# Meeting an arginine-rich face: a minibinder on a bacterial cupin

## The starting design and how it sits

The target is a cupin from Microbacteriaceae, and the sequence shown may be only one domain of it. Structures and binding outcomes alike come from computer prediction, not from measurement, so whether any of these designs really binds is unknown.

Target sequence: MIDHADDFDILATGIPALVSLAPTREGRVSVGRVFDGDRLRVRTLNIPAGVTLAEHVSGVPVLIHVASGRVTMDIGGHAHELGQGALVRAAGDVVHEVHAIEDAQLVLTFHPEE

Starting design, a 75-residue minibinder: GLDEEDREFLIIKLQDYLNIKDEDEAKELLKDFIEYFKTGDEELKEKLEKKFGSSKYFDLFFNLFKSNSSYFRKR

Folding the sequences together gives this model.
Amino acid sequence: MIDHADDFDILATGIPALVSLAPTREGRVSVGRVFDGDRLRVRTLNIPAGVTLAEHVSGVPVLIHVASGRVTMDIGGHAHELGQGALVRAAGDVVHEVHAIEDAQLVLTFHPEE
Amino acid sequence: GLDEEDREFLIIKLQDYLNIKDEDEAKELLKDFIEYFKTGDEELKEKLEKKFGSSKYFDLFFNLFKSNSSYFRKR
């Protein structure tokens, strides 16, 4: 039996909606589930100023969007300062680390390979 | 241990890191991680490394677990 899902979703209407999915935690990164599909997953990260998300990989290809704030990303052996609107593509095995210069809200889209 | 927000963070990271659709599977895997962290059980380590497919991916996740969990923040 094949079930049909809706053809679209309005996943978040703006930054406040993203923050509500990943409420601020003092000194720690928060994550929110934005969308869970077989071939696309979307998360949001809330990284308070001064907090570091320690180095890790995404596991599958990822697009990382800085929806608000400013971060330093260590990736490819170099540090990059990324402000609002920044967009990074990483293969699943690329190690990266993110440090929030300002309170940052990120949106991550994961693209599992078949 | 871990508070509920830390558990949610780690469950989501496990799901994304290992492409696990079933949240309950990720929850069971997190239990194994917590037990390994507490005991250093080498059999659990081997089980976890097999699940990650490599020691490299296991080590990276274990570092993420340590850096963003309440267990390493003063309890």

In the modelled complex, two of the binder's helices do most of the work. Helix 1 crosses target strands that carry R33, R41 and R43. Its acids face arginines: D6 pairs with R25 and R28, E8 with R33, and D16 with R41 and R43. Between them, F9 and I12 lie against the target's V31 and its neighbors. Helix 4 runs alongside, with Y57 on the target's V57, L64 on L53, and N68 hydrogen-bonded to the backbone of V29. Loops at the two ends of the binder reach R28, through D3 at one end and R73 at the other.

## Helix 4 and the end loops

What happens when the binder's L64, which packs on the target's L53, becomes lysine, and R73 becomes valine? R73 hydrogen-bonds to the backbone of G27 and lies against R28, a residue of like charge. The substitutions are L64K and R73V.

Prediction: affinity falls sharply, and the starting design remains the best design so far. The model finds no placement it trusts, so the new side chains have no contacts to read. A charged lysine probably suits the nonpolar L53 poorly, but the pair does not show which change matters more.

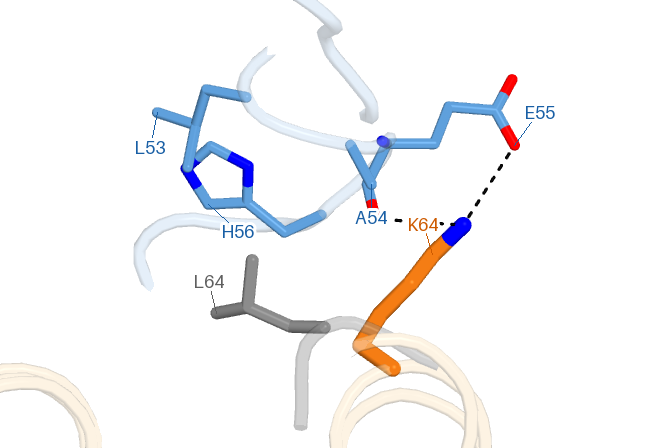
L64K in close-up, with the old side chain in gray, the new one in orange and the target's L53, A54, E55 and H56 in blue. In every panel, a dashed line is a polar contact in that particular model; the text goes by what most predictions agree on, which may be fewer bonds.

Could tyrosine serve at both ends of this surface? This variant combines D3Y and L64Y. D3 forms a salt bridge with the target's R28, and L64 packs on L53.

Prediction: binding is weaker, and the starting design is kept. Y64 covers both L53 and H56, but Y3 only grazes R28, and the binder's Y57 loses its packing on V57. Tyrosine cannot replace the negative charge of D3, a likely part of the cost, though the two substitutions are not separated.

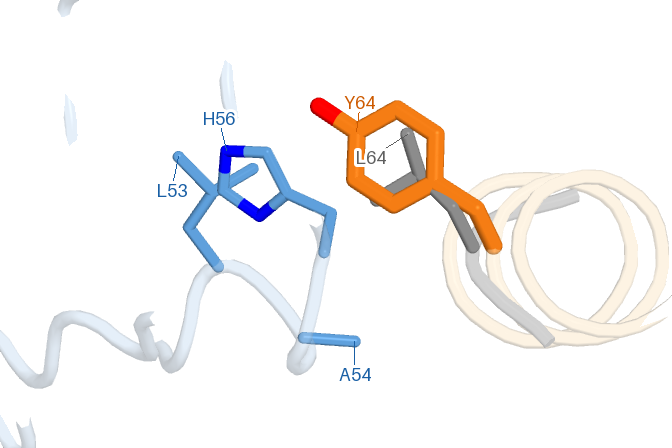
L64Y in close-up, with the target's L53, A54 and H56.

## Acids facing the arginines

How much do the acids near R25 and R28 matter? Here D3Q and D6A come together. D3 pairs with R28, and D6 pairs with both R25 and R28.

Prediction: this variant ranks worse, so the starting design still leads. Neither Q3 nor A6 holds a steady contact. E5 gains a salt bridge with R25 and Y57 packs on D93, while R73 no longer lies against R28. The likely reason is the loss of two negative charges facing arginines.

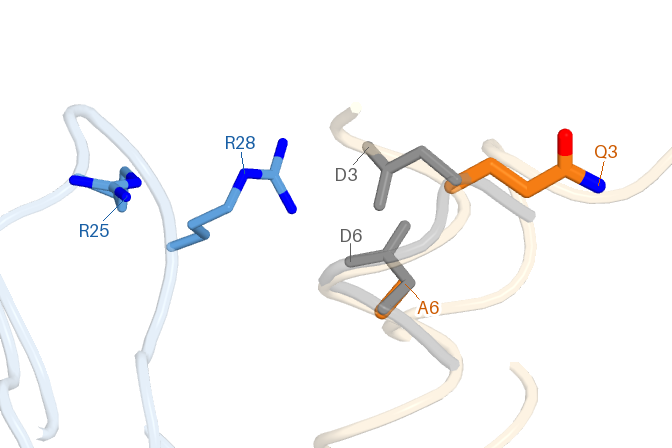
D6A and D3Q in close-up, with the target's R25 and R28.

Further along helix 1, D16 forms salt bridges with R41 and R43, packs on R43 and F110, and hydrogen-bonds to R41 through its own backbone. What if it becomes leucine, while D3, the partner of R28, becomes glutamate? The substitutions are D3E and D16L.

Prediction: binding weakens by a large margin, and nothing is carried forward. Again the model settles on no confident arrangement. Leucine has no charge to offer R41 and R43, which probably matters, but D3E changes at the same time and its share is unknown.

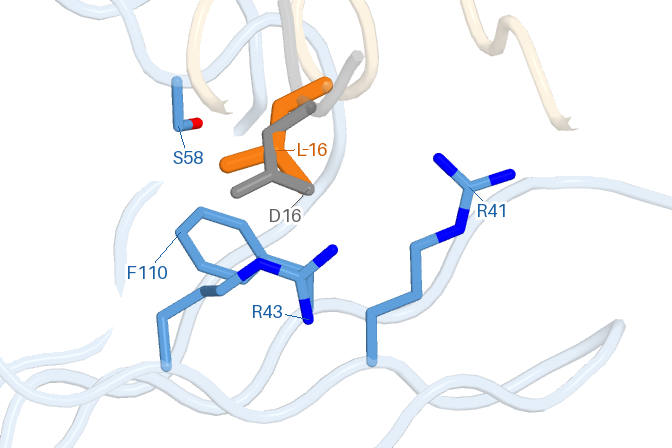
D16L in close-up, with the target's R41, R43, S58 and F110.

## Helix positions away from the main contacts

K56, at the start of helix 4, has no steady contact with the target. Does K56R change anything?

Prediction: affinity is essentially unchanged, and the starting design stays in place. R56 only grazes D93 and V95. The substitution keeps the positive charge, so a small effect is unsurprising.

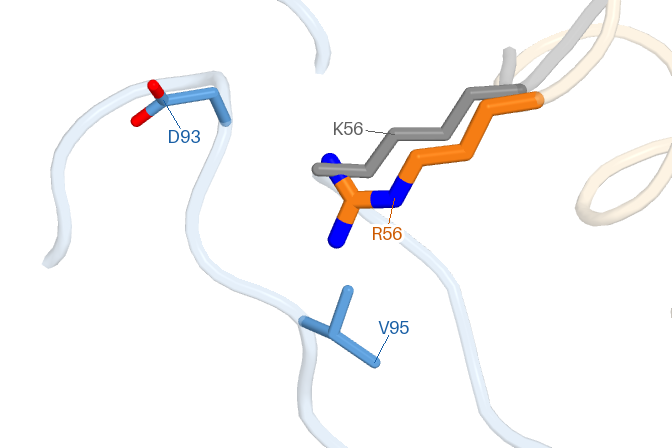
K56R in close-up, with the target's D93 and V95.

F33 sits on helix 2 and touches nothing on the target. What does F33L do?

Prediction: the variant ranks level with the starting design, which is retained. L33 makes no steady target contact either. One nonpolar side chain replaces another away from the interface, which fits the flat result.

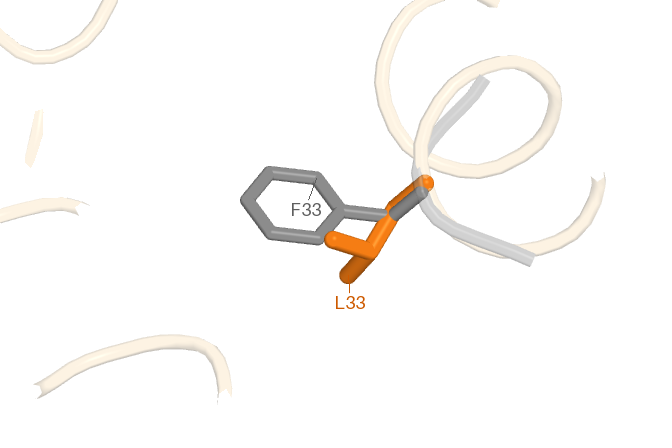
F33L in close-up, with no target residue close enough to be drawn.

## Helix 1 and helix 4 together

Can polar or aromatic contacts stand in for an acid and a leucine? This variant carries D6Y and L64Q. D6 pairs with R25 and R28, while L64 packs on L53.

Prediction: affinity decreases, and the starting design remains the reference. Y6 packs on R28, and Q64 packs on H56 and hydrogen-bonds to the backbone of A54. E5 also picks up salt bridges with R25 and R28, while R73 loses its contact with R28. The new contacts do not seem to make up for a lost charge at 6 and a lost nonpolar side chain at 64, though the blame cannot be divided.

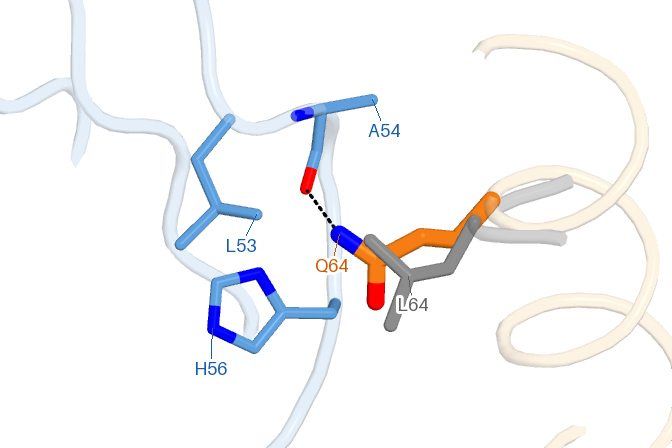
L64Q in close-up, with the target's L53, A54 and H56.

What if D6, the partner of R25 and R28, becomes leucine, and Y17, which packs on V57, becomes phenylalanine? The substitutions are D6L and Y17F.

Prediction: binding is weaker than in the starting design, which is kept. F17 still packs on V57 and adds G59, but L6 has no steady contact. Y57 also leaves V57, and R73 leaves R28. The missing charge at position 6 is a plausible cause, yet Y17F may contribute.

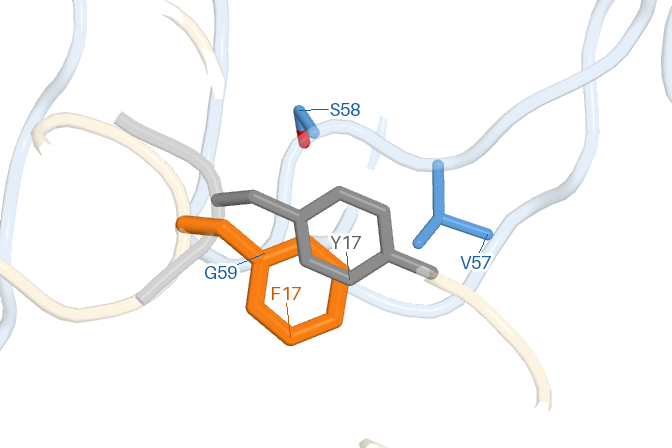
Y17F in close-up, with the target's V57, S58 and G59.

## The nonpolar residues of helix 1

F9 packs on the target's V29, V31 and L53. What does a smaller, polar side chain do there, in F9N alone?

Prediction: the variant ranks worse, and F9 stays. N9 hydrogen-bonds to the backbones of V29 and V31, but packs only on V31. The new hydrogen bonds probably do not repay the nonpolar contact given up.

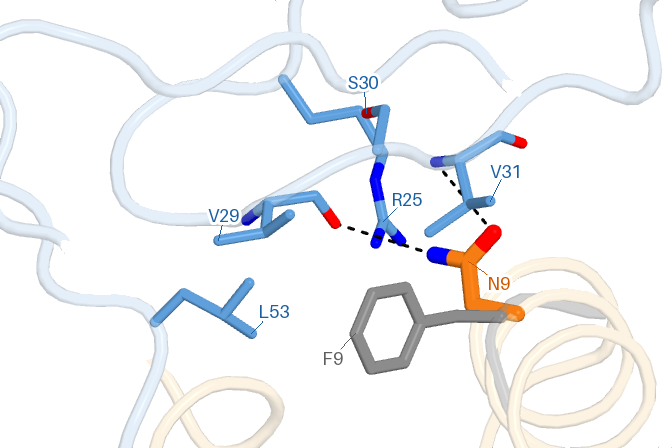
F9N in close-up, with the target's R25, V29, S30, V31 and L53.

I12 packs on V31, R33 and R43. Leucine has the same size and is just as nonpolar, so does I12L make a difference?

Prediction: affinity is lower, and I12 is retained. L12 keeps V31 and R43 but no longer packs on R33. With size and polarity matched, the shape of the side chain may be what counts.

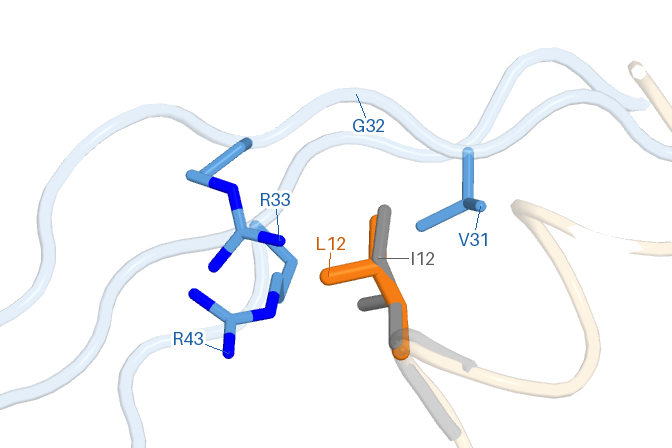
I12L in close-up, with the target's V31, G32, R33 and R43.

## The loop around V57

Y17 lays an aromatic ring on the target's V57. What if that ring is replaced by the small, polar side chain of serine, in Y17S alone?

Prediction: binding is stronger, and Y17S is carried forward as the best design so far. S17 hydrogen-bonds to the backbone of V57, and L60 now packs on E55. A small polar side chain may suit this spot better than a bulky ring.

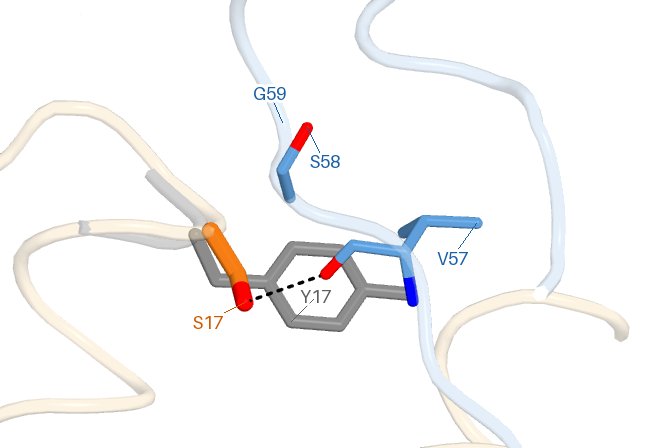
Y17S in close-up, with the target's V57, S58 and G59.

## Around H56 and R28

In the best design so far, L64 only lightly touches L53, A54 and H56, while N68 packs on V29 and hydrogen-bonds to its backbone. What do L64F and N68H do together?

Prediction: affinity increases, and both substitutions join Y17S in the best design so far. F64 packs on L53, A54 and H56. H68 packs on L53 and hydrogen-bonds to the backbone of A54, while F9 gives up its own contact with L53. A larger nonpolar ring probably covers this patch more fully, but the gain belongs to the pair.

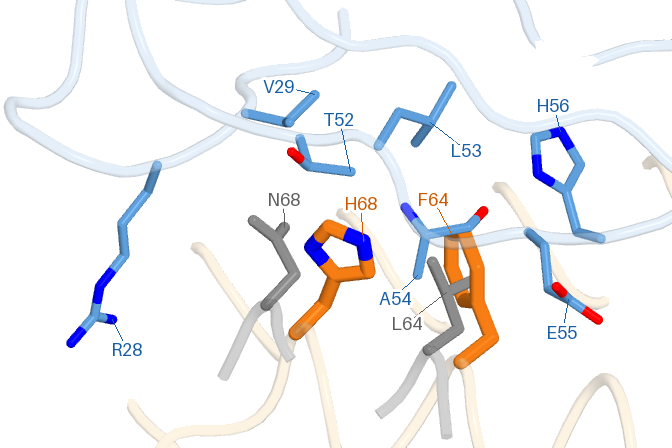
N68H and L64F in close-up, with the target's R28, V29, T52, L53, A54, E55 and H56.

K13 hydrogen-bonds to H56 and packs on it, and S70 lightly touches R28. How does the design respond to K13F and S70P?

Prediction: the variant ranks better, and both substitutions are carried forward. F13 packs on H56, P70 packs on R28, and H68 adds V29. On the other side of the ledger, D3 loses its salt bridge with R28 and Y57 its packing on V57. An aromatic ring against the histidine may help, though S70P could share in the gain.

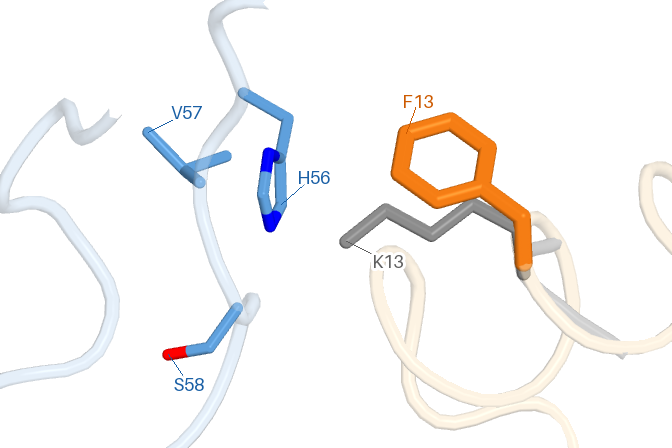
K13F in close-up, with the target's H56, V57 and S58.

## The D38 edge and the C-terminal tail

K21 sits in a loop and only brushes the target's D38, and K38 on helix 2 touches nothing. What do K21R and K38E bring?

Prediction: affinity holds about level, and the best design so far does not change. R21 forms a salt bridge with D38, while E38 has no steady contact. Lysine already places a positive charge near D38, so arginine may add little.

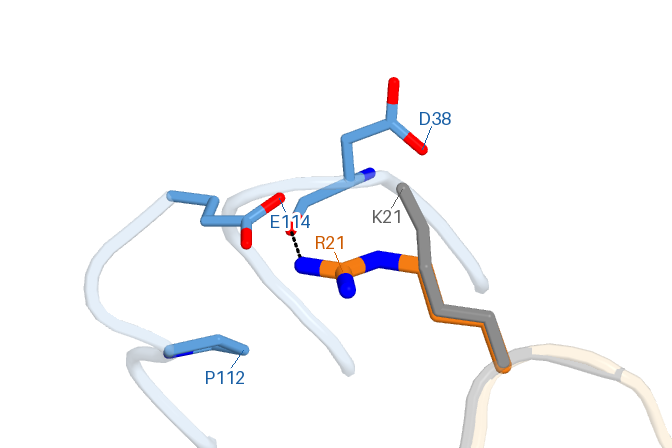
K21R in close-up, with the target's D38, P112 and E114.

Near the end of the chain, F72 and K74 make no steady target contact. Are F72L and K74N therefore neutral?

Prediction: binding is weaker, and neither substitution is kept. L72 and N74 do not touch the target either. Elsewhere, D3 regains its salt bridge with R28, while E5 loses its pairing with R25 and H68 its packing on V29. These mixed shifts do not clearly explain the result.

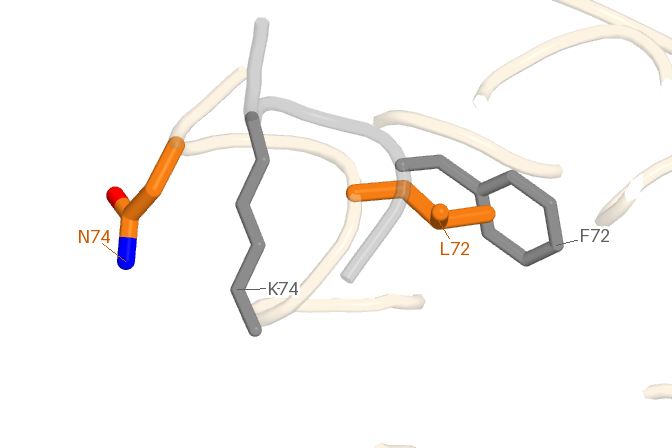
F72L and K74N in close-up, with no target residue close enough to be drawn.

What if K21, still brushing D38, becomes arginine alongside a change at R75, which has no steady contact? The substitutions are K21R and R75L.

Prediction: the variant ranks about the same, so the best design so far stands. R21 hydrogen-bonds to the backbone of D38, and L75 touches nothing. F9 gains S30 and L60 gains V95. H68 makes a backbone hydrogen bond to R28 but loses its contacts with V29, L53 and A54. Gains and losses may simply offset each other.

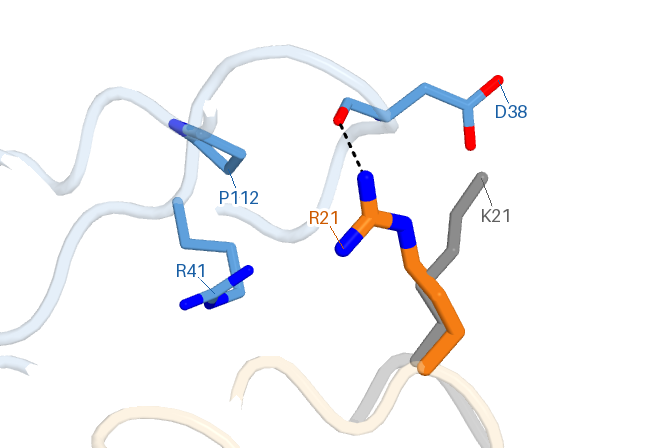
K21R in close-up, with the target's D38, R41 and P112.

## The final complex

The overall best design carries K13F, Y17S, L64F, N68H and S70P. Its predicted binding is far stronger than that of the starting design, and its modelled interface is confident.

Final design: GLDEEDREFLIIFLQDSLNIKDEDEAKELLKDFIEYFKTGDEELKEKLEKKFGSSKYFDLFFNFFKSHSPYFRKR

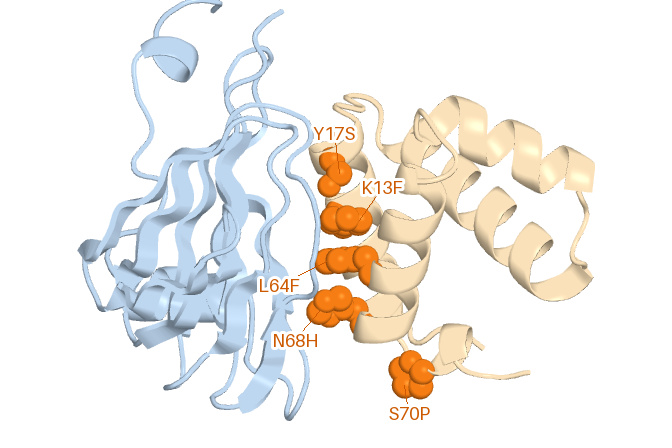
The whole final complex, with the target in pale blue, the binder in pale orange and the side chains that differ from the start as orange spheres.

## What this target wants from a binder

The predictions favor negative charge where helix 1 meets the arginines. In the final model, D3 and E5 pair with R25, D6 with R25 and R28, E8 and E23 with R33, and D16 with R41 and R43. Every variant that changes D3, D6 or D16 ranks worse, though always with a second substitution present, so no single acid's worth is isolated.

Between the acids, the evidence is cleaner. Position 9 favors a large nonpolar side chain over asparagine, and position 12 favors isoleucine even over leucine. Position 17, beside V57, favors a small polar serine over tyrosine.

Around L53, A54 and H56, the favored set is phenylalanine at 13 and 64 with histidine at 68. Lysine, tyrosine and glutamine at 64 all appear in variants that rank worse, but each has a partner that may share the blame. Proline at 70, against R28, belongs to the favored set too, without separate proof.

What to avoid, then, is removing acids that face arginines, or trading the nonpolar contacts of helix 1 for polar ones. Arginine for lysine at 21 looks neutral in both pairings tried. The tail deserves care: F72 and K74 touch nothing on the target, yet changing them together is predicted to weaken binding.